The target is a thioredoxin family protein from Bdellovibrionales.

Target sequence: MADYKLVYFRGCPNYLPAEELLRSAGVKFESVCQDDLSNSDPLKNYSSPTLLINNKIVFGSEAVGGGCSMPLPSKEELLKILET

Starting binder: SNLPFDPEIFRIAREQYEIAEAWKGSGSDKDRAAFKAMVRKYFPHVDVNSERALEEAYEMFVLNFEIALADKNQ

The predicted pose of the binder on its target:
């Protein structure tokens, strides 16, 4: 069973657009707010937003200097990534 | 949305939207500086001296707030 996690911080202006993108593509996922995690949680090591499938990055990145990623993939790009 | 409505996400999105709209509407040095500071904070790789990049960031703040508002009204 694939484990889809959308990792974000609460003020990221790309989180809600990313959530909408996943919903429009019919993807079921768990949203994980980094602000609610312990400082030692490895999920804090990702930029916002990052989509993980079984702990592998689909879009997003490991954290580099904080902040929010831009732009998100298109729905077509996302669906193509998910085919593999 | 996949999560219950989060009032803190809405509050932050509204604050971001107000700063973006002040930049778009007034063009004062104070409003431009506030918007550029916000863009630097959230999008650290964006060139805030590029009007195109600022417009792209503006559109993301607006879209984010529109979704947050729709979620609040659900």
């Amino acid at each position: 069973m694939a484990d889809y996690k959308l990792v974000y911080f609460r003020g990221c202006p790309n989180y809600l657009p990313a959530e909408e993108l996943l919903r429009s593509a019919g993807v079921k996922f768990e949203s994980v707010c980094q602000d609610d995690l312990s400082n030692s949680d490895p999920l804090k090591n990702y930029s916002s937003p990052t989509l993980l499938i079984n702990n592998k990055i689909v879009f997003g990145s490991e954290a580099v200097g904080g902040g929010c990623s831009m732009p998100l993939p298109s729905k077509e790009e996302l669906l193509k990534i998910l085919e593999t | 949305s996949n999560l219950p409505f989060d009032p803190e996400i809405f509050r932050i999105a509204r604050e971001q939207y107000e700063i973006a709209e002040a930049w778009k509407g007034s063009g004062s040095d104070k409003d431009r500086a506030a918007f550029k500071a916000m863009v630097r904070k959230y999008f650290p790789h964006v060139d805030v001296n590029s009007e195109r990049a600022l417009e792209e960031a503006y559109e993301m703040f607006v879209l984010n707030f529109e979704i947050a508002l729709a979620d609040k009204n659900q």

All structures and binding effects described here are computed estimates, and none has been tested experimentally.

## Mutant 1: D29->P

Binder D29, in helix 2, has no lasting contact with the target. With D29->P, the complex is predicted to be about as stable as before. The proline makes no contact either, so the interface is probably indifferent to it. The starting design remains the parent.

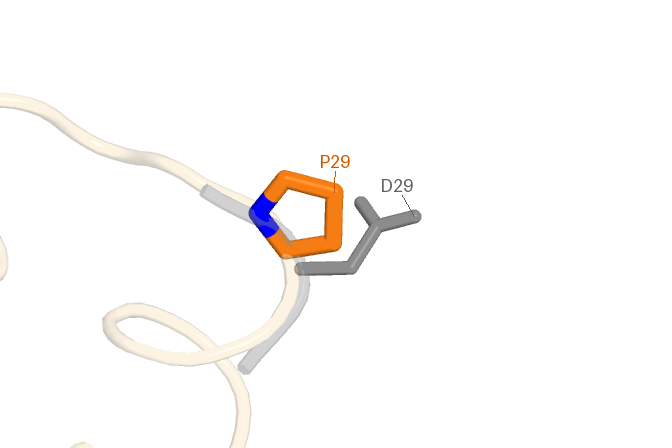
D29->P, with no target residue near enough to draw; close-ups show the old side chain in gray, the new one in orange and target residues in blue. In every panel, a dashed line is a polar contact in that particular model; a bond that most other predictions lack is treated as absent in the text.

## Mutant 2: A68->S

A68, in helix 3, just grazes target L16. A68->S leaves the binder's predicted potency essentially unchanged. Serine grazes the same leucine, and its hydroxyl seems to add little at the margin of the interface. The mutation is not kept.

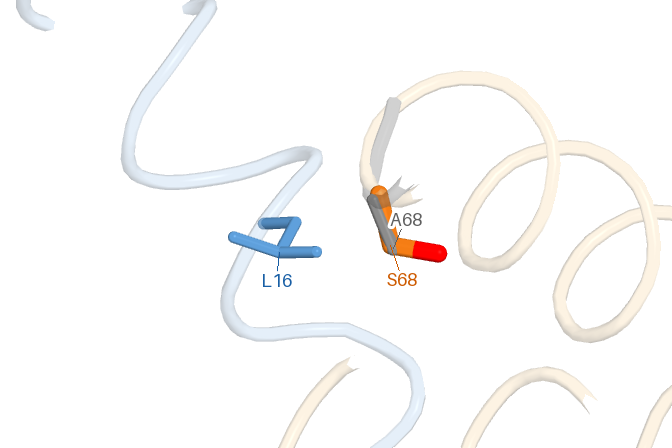
A68->S beside target L16.

## Mutant 3: N2->M/I9->Y/Y42->H

N2, in the N-terminal loop, brushes target R23, F29 and E30. I9, in helix 1, packs against target R10, Y15 and L16. Y42, in helix 2, lies against target F9 and P13 and shares a main-chain hydrogen bond with C68.

For this binder, the combination is predicted to hinder binding severely. M2 rests on target F29 and hydrogen-bonds through its backbone to E19. Y9 keeps the isoleucine's partners, adds target Y8 and bonds to the C12 backbone. H42 retains the main-chain bond but loses the packing. A bulkier residue 9 or the lost packing at 42 could be costly, but the effects cannot be separated. The parent stays.

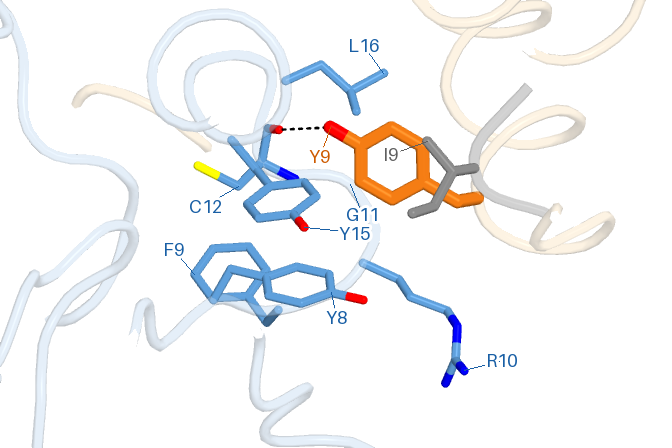
I9->Y amid target Y8, F9, R10, G11, C12, Y15 and L16.

## Mutant 4: D71->R

D71, near the end of helix 3, places its negative charge close to target E19. Once the binder acquires D71->R, the modeled complex is more stable. The arginine forms salt bridges with target E19 and E20, and binder L3 now packs against target R23. The likely reason is that a repulsion has become an attraction, on a side chain long enough to reach the glutamates. This becomes the parent.

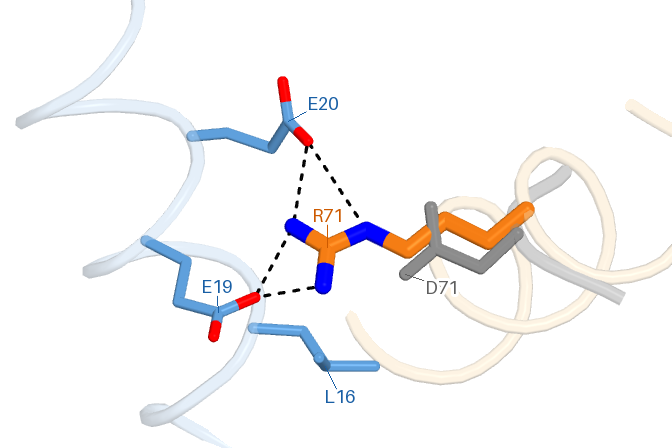
D71->R with target L16, E19 and E20.

## Mutant 5: M60->R

In the parent, M60 of helix 3 packs against target N14. M60->R is expected to make the binder neither more nor less potent. Arginine only skims target P13, N14 and M70, which suggests that the methionine's packing is dispensable and that this site tolerates a charge. M60 is retained.

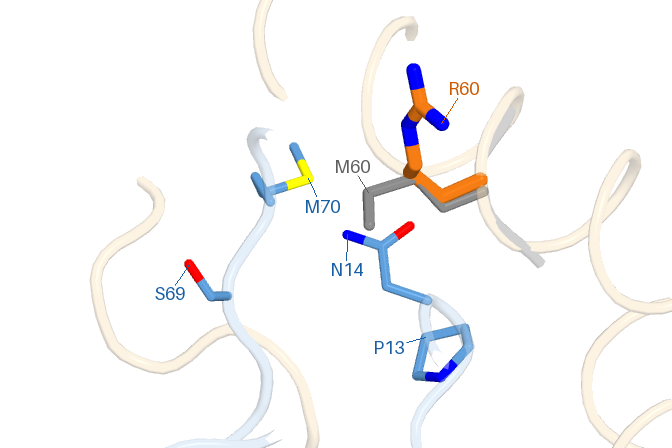
M60->R near target P13, N14, S69 and M70.

## Mutant 6: R71->A

R71 is paired with target E19 and E20. R71->A hinders predicted binding. Alanine holds no contact with the target, so the salt bridges are gone. Since it brings back no negative charge, arginine's advantage probably includes real attraction as well as relief from repulsion. R71 stays.

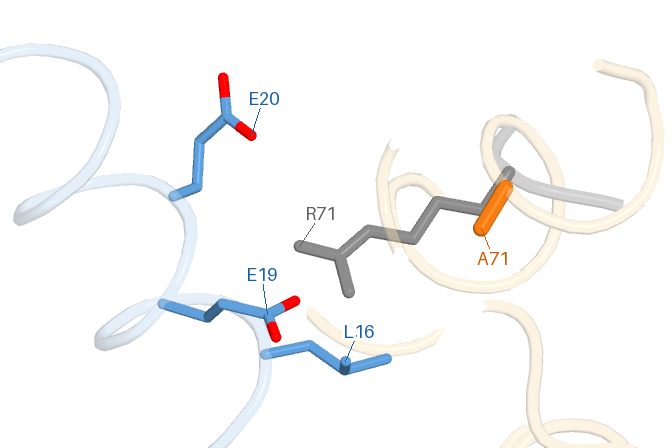
R71->A with target L16, E19 and E20.

## Mutant 7: M60->K/I67->L/A68->S

These all lie in helix 3, where M60 packs against target N14, I67 covers L16, P17 and E20, and A68 grazes L16. With all three mutations, the complex is predicted to be more stable.

K60 still packs against N14 and now hydrogen-bonds to it. L67 and S68 touch the same residues as their predecessors, while R71 gives up its salt bridge to E20. The new hydrogen bond or a better fit of leucine could contribute, but neither is tested alone, and A68->S by itself made no evident difference. All three are carried forward.

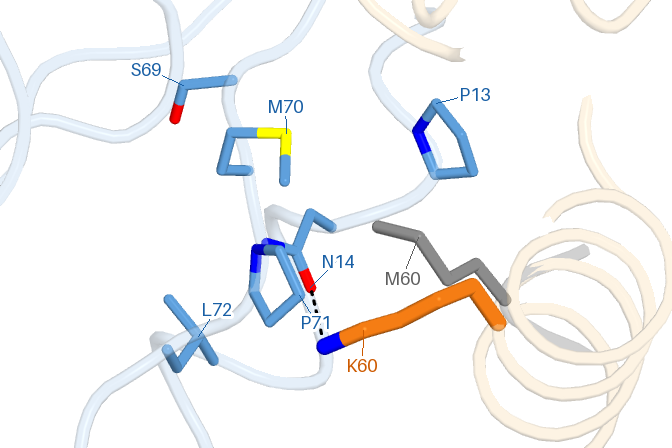
M60->K with target P13, N14, S69, M70, P71 and L72.

## Mutant 8: K60->Y

K60 both packs against and hydrogen-bonds to target N14. K60->Y leaves the binder about equally potent in the prediction. The tyrosine spreads over target N14, P17, M70, P71 and L72 and bonds to the L72 backbone, while binder V46 and E56 pick up target M70. This broader footprint brings no clear benefit. Together with the arginine result, it suggests a permissive site for long side chains. The parent keeps K60.

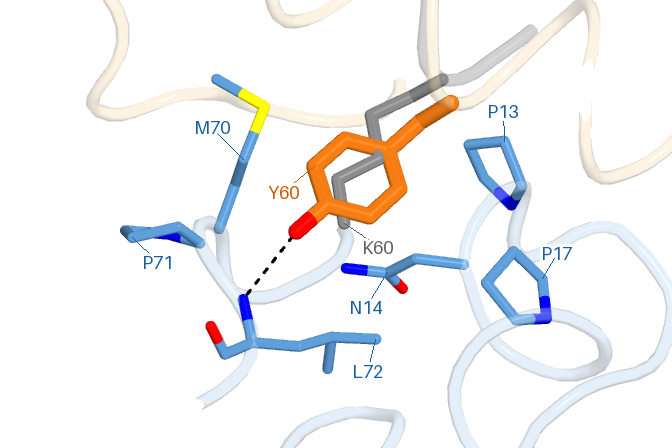
K60->Y with target P13, N14, P17, M70, P71 and L72.

## Mutant 9: L3->K

L3, in the N-terminal loop, lies against target E19 and R23. Here L3->K is computed to hinder binding greatly. The lysine finds no steady partner and the binder shifts on the target, with binder E8 losing target R10 and binder I9 losing R10 and Y15. Leucine may pin the loop against the aliphatic stems of those charged target residues, thereby steadying helix 1, whereas lysine could be repelled by R23. The mutation is dropped.

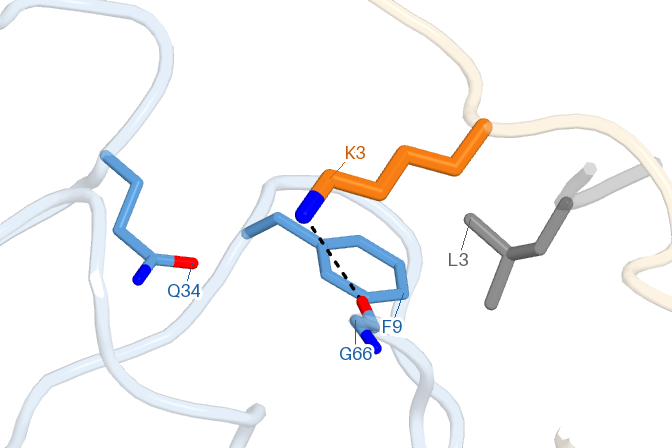
L3->K, with the old binder laid onto the new pose and target F9, Q34 and G66 drawn.

## Mutant 10: Y42->V

Y42 packs against target F9, G11 and P13, and its backbone hydrogen-bonds to that of C68. With Y42->V, the predicted complex becomes more stable. Valine keeps P13 and the main-chain bond while letting go of F9 and G11. The contacts alone do not explain the gain, though a compact hydrophobic group may seat more comfortably here than a ring. This is the new parent.

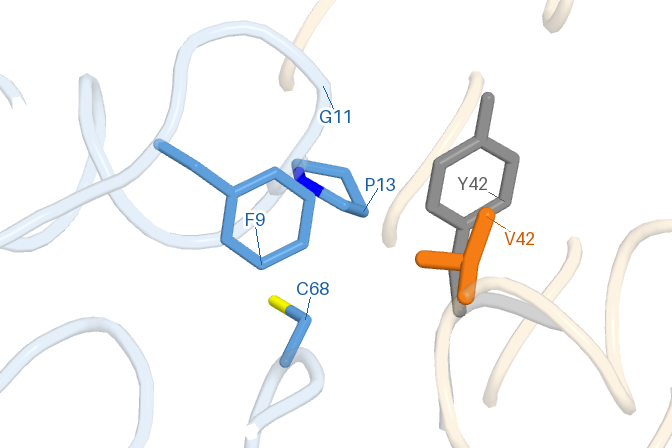
Y42->V with target F9, G11, P13 and C68.

## Mutant 11: N64->K

N64, in helix 3, packs against target P13. N64->K renders the binder much less potent, as modeled. The lysine still touches P13 and reaches the backbone of target R10 with a hydrogen bond, but binder I12 loses target G11. A long, charged side chain may crowd this part of the interface and be costly to shield from water. N64 stays.

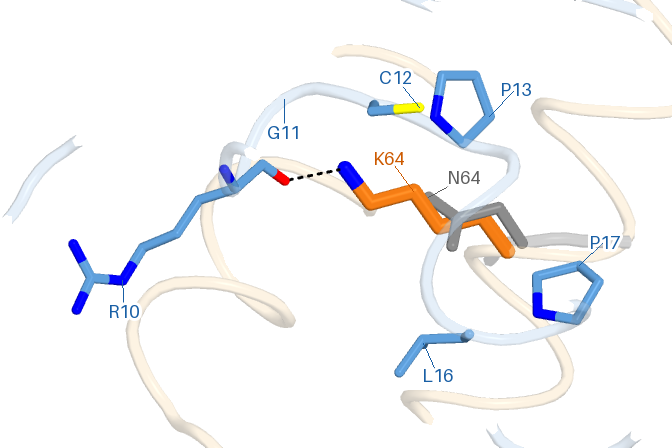
N64->K with target R10, G11, C12, P13, L16 and P17.

## Mutant 12: F43->I/N64->W/R71->N

F43, in the loop after helix 2, packs against target P13, C68, S69 and M70. N64 rests on P13, and R71 pairs with E19 while sitting near the like-charged R23.

Together these mutations are predicted to hinder binding badly. I43 loses S69, W64 spreads across target G11, C12, P13 and L16, and N71 merely brushes L16. The lost salt bridge and the added bulk at 64 both echo earlier setbacks, but the blame cannot be apportioned. None is kept.

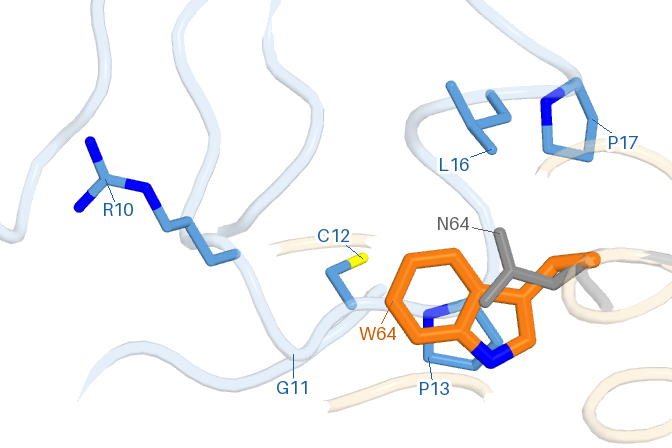
N64->W with target R10, G11, C12, P13, L16 and P17.

## Mutant 13: E56->D

E56, in helix 3, packs against target M70. If the binder takes on E56->D, the complex is expected to be less stable. Aspartate no longer holds M70, and binder L3, I12 and F43 lose their contacts with target R23, G11 and S69, respectively. The charge is unchanged, so glutamate's extra methylene probably matters, whether for reach or for its better fit to a helix. E56 is retained.

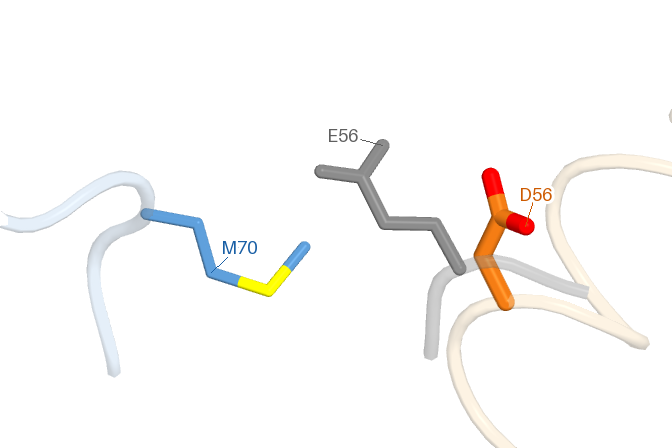
E56->D beside target M70.

## Mutant 14: L67->W

L67 covers L16, P17 and E20 on a target helix. L67->W lowers the binder's predicted potency. Tryptophan touches the same residues, but binder L63 comes off target P17 and binder I12 off G11. The indole probably props the surfaces apart where an aliphatic side chain lets them close. The parent keeps L67.

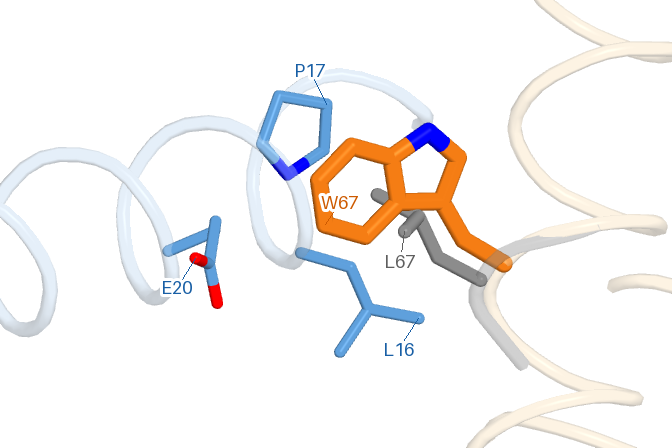
L67->W against target L16, P17 and E20.

## Mutant 15: F61->L

F61, in helix 3, packs against target P13. For this binder, F61->L is predicted to be a major hindrance to binding. Leucine still touches P13, so a simple loss of contact is not the explanation. Aromatic faces pack well against proline rings, and the phenylalanine may also brace the binder's own helices; leucine might do neither job as well. F61 stays.

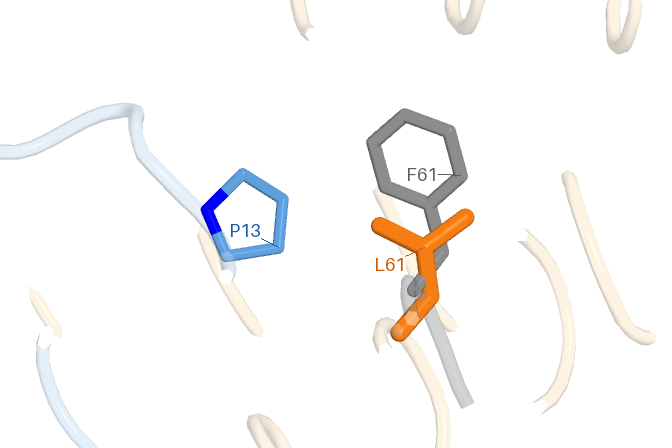
F61->L against target P13.

## Mutant 16: L3->F/I9->Y/L67->F

L3 rests on target R23, I9 on R10, Y15 and L16, and L67 on L16, P17 and E20. With aromatics at all three positions, the modeled complex is far less stable.

F3 adds target E19 and F29, Y9 adds Y8, G11 and a hydrogen bond to the C12 backbone, and F67 keeps the leucine's partners. Overpacking is plausible, as with tryptophan at 67. I9->Y has now appeared in two poorly faring combinations, which makes it suspect without isolating it. The parent is unchanged.

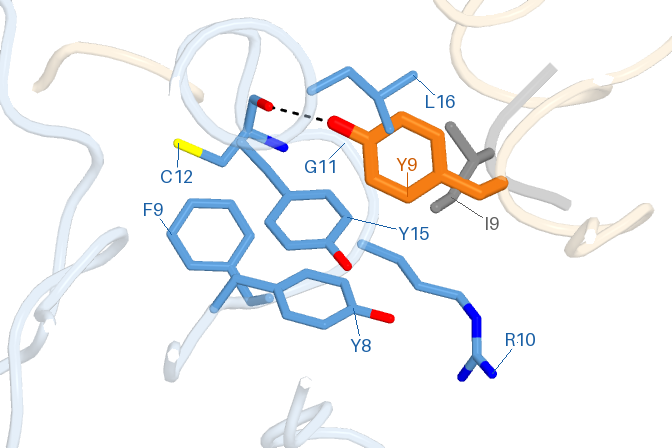
I9->Y with target Y8, F9, R10, G11, C12, Y15 and L16.

## Mutant 17: F61->K

The parent's F61 sets its ring against target P13. F61->K renders the binder far less potent by prediction. The model yields no reliable placement on the target, so new contacts cannot be assigned. Lysine removes the ring, as leucine did, and also puts a charge at a nonpolar contact, which may compound the damage. It is not kept.

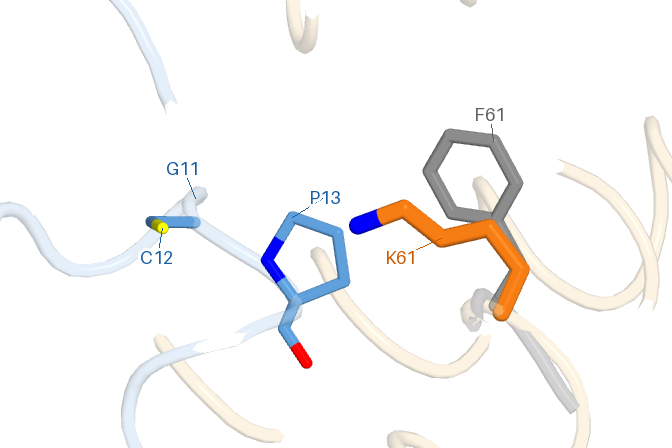
F61->K, with the variant laid onto the earlier design's pose and target G11, C12 and P13 drawn.

## Mutant 18: L3->Q/A57->V/F61->M

L3 packs against target R23, A57 in helix 3 lightly touches M70, and F61 lies on P13. This combination sharply hinders computed binding.

The binder shifts, leaving Q3 and V57 without steady contacts and M61 only brushing target L16. Binder K60 loses its hydrogen bonds to target N14 and the M70 backbone, and binder F43 loses S69. Other substitutions at 3 and 61 were damaging alone, so both positions are plausible causes, while the effect of A57->V is unknown. The parent stands.

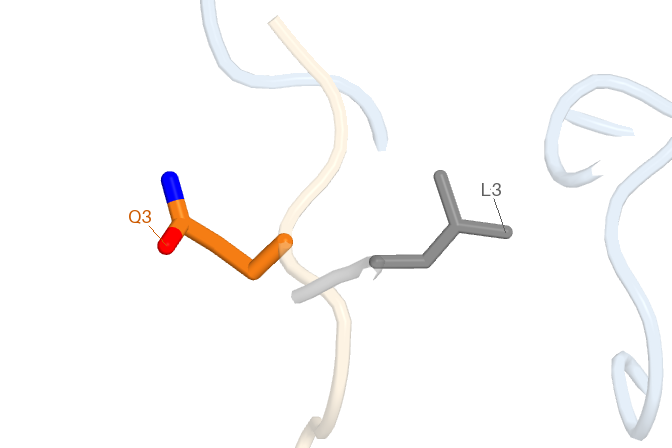
L3->Q, with the old binder laid onto the new pose and no target residue near enough to draw.

## What the target wants

The best design is mutant 10, which carries Y42->V/M60->K/I67->L/A68->S/D71->R. It is predicted to bind far better than the starting design, and its interface is modeled with confidence.

Final binder: SNLPFDPEIFRIAREQYEIAEAWKGSGSDKDRAAFKAMVRKVFPHVDVNSERALEEAYEKFVLNFELSLARKNQ

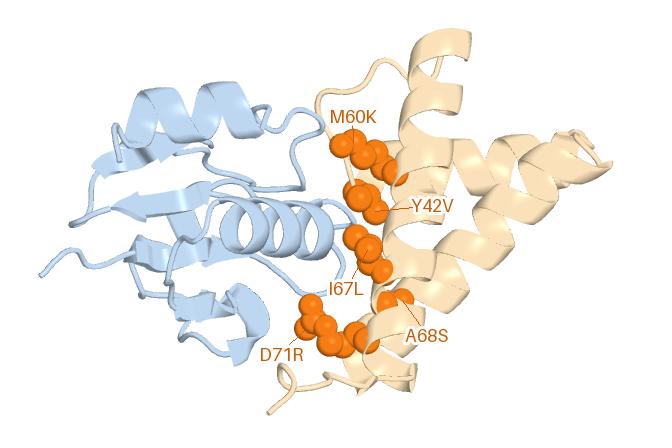
The final complex, with the target in pale blue, the binder in pale orange and the side chains that differ from the start as orange spheres.

The predictions favor a close fit around target P13, supplied by binder V42, F43, F61 and N64. Position 61 appears to need its aromatic ring, 64 does best with its modest, neutral asparagine, and 42 prefers valine to tyrosine while keeping the main-chain bond to target C68. Along the target helix, the models favor aliphatic packing from binder L63 and L67, a positive charge at 71 facing E19, and leucine at 3 against R23.

Near target M70, glutamate at binder 56 is preferred to aspartate, while position 60 accepts several long side chains. Helix 1 holds target R10 and G11 through the D6 salt bridge, packing by E8, I9 and I12, and a hydrogen bond from Q16 to the G11 backbone, although none of these binder residues is mutated alone. Positions 29 and 68 tolerate the substitutions tried.

The predictions argue against lysine at 3, 61 or 64, an acid or alanine at 71, and tryptophan at 67, with tyrosine at 9 under suspicion. Larger side chains repeatedly add contacts without improving predicted binding, so fit and charge are the better guides on this surface.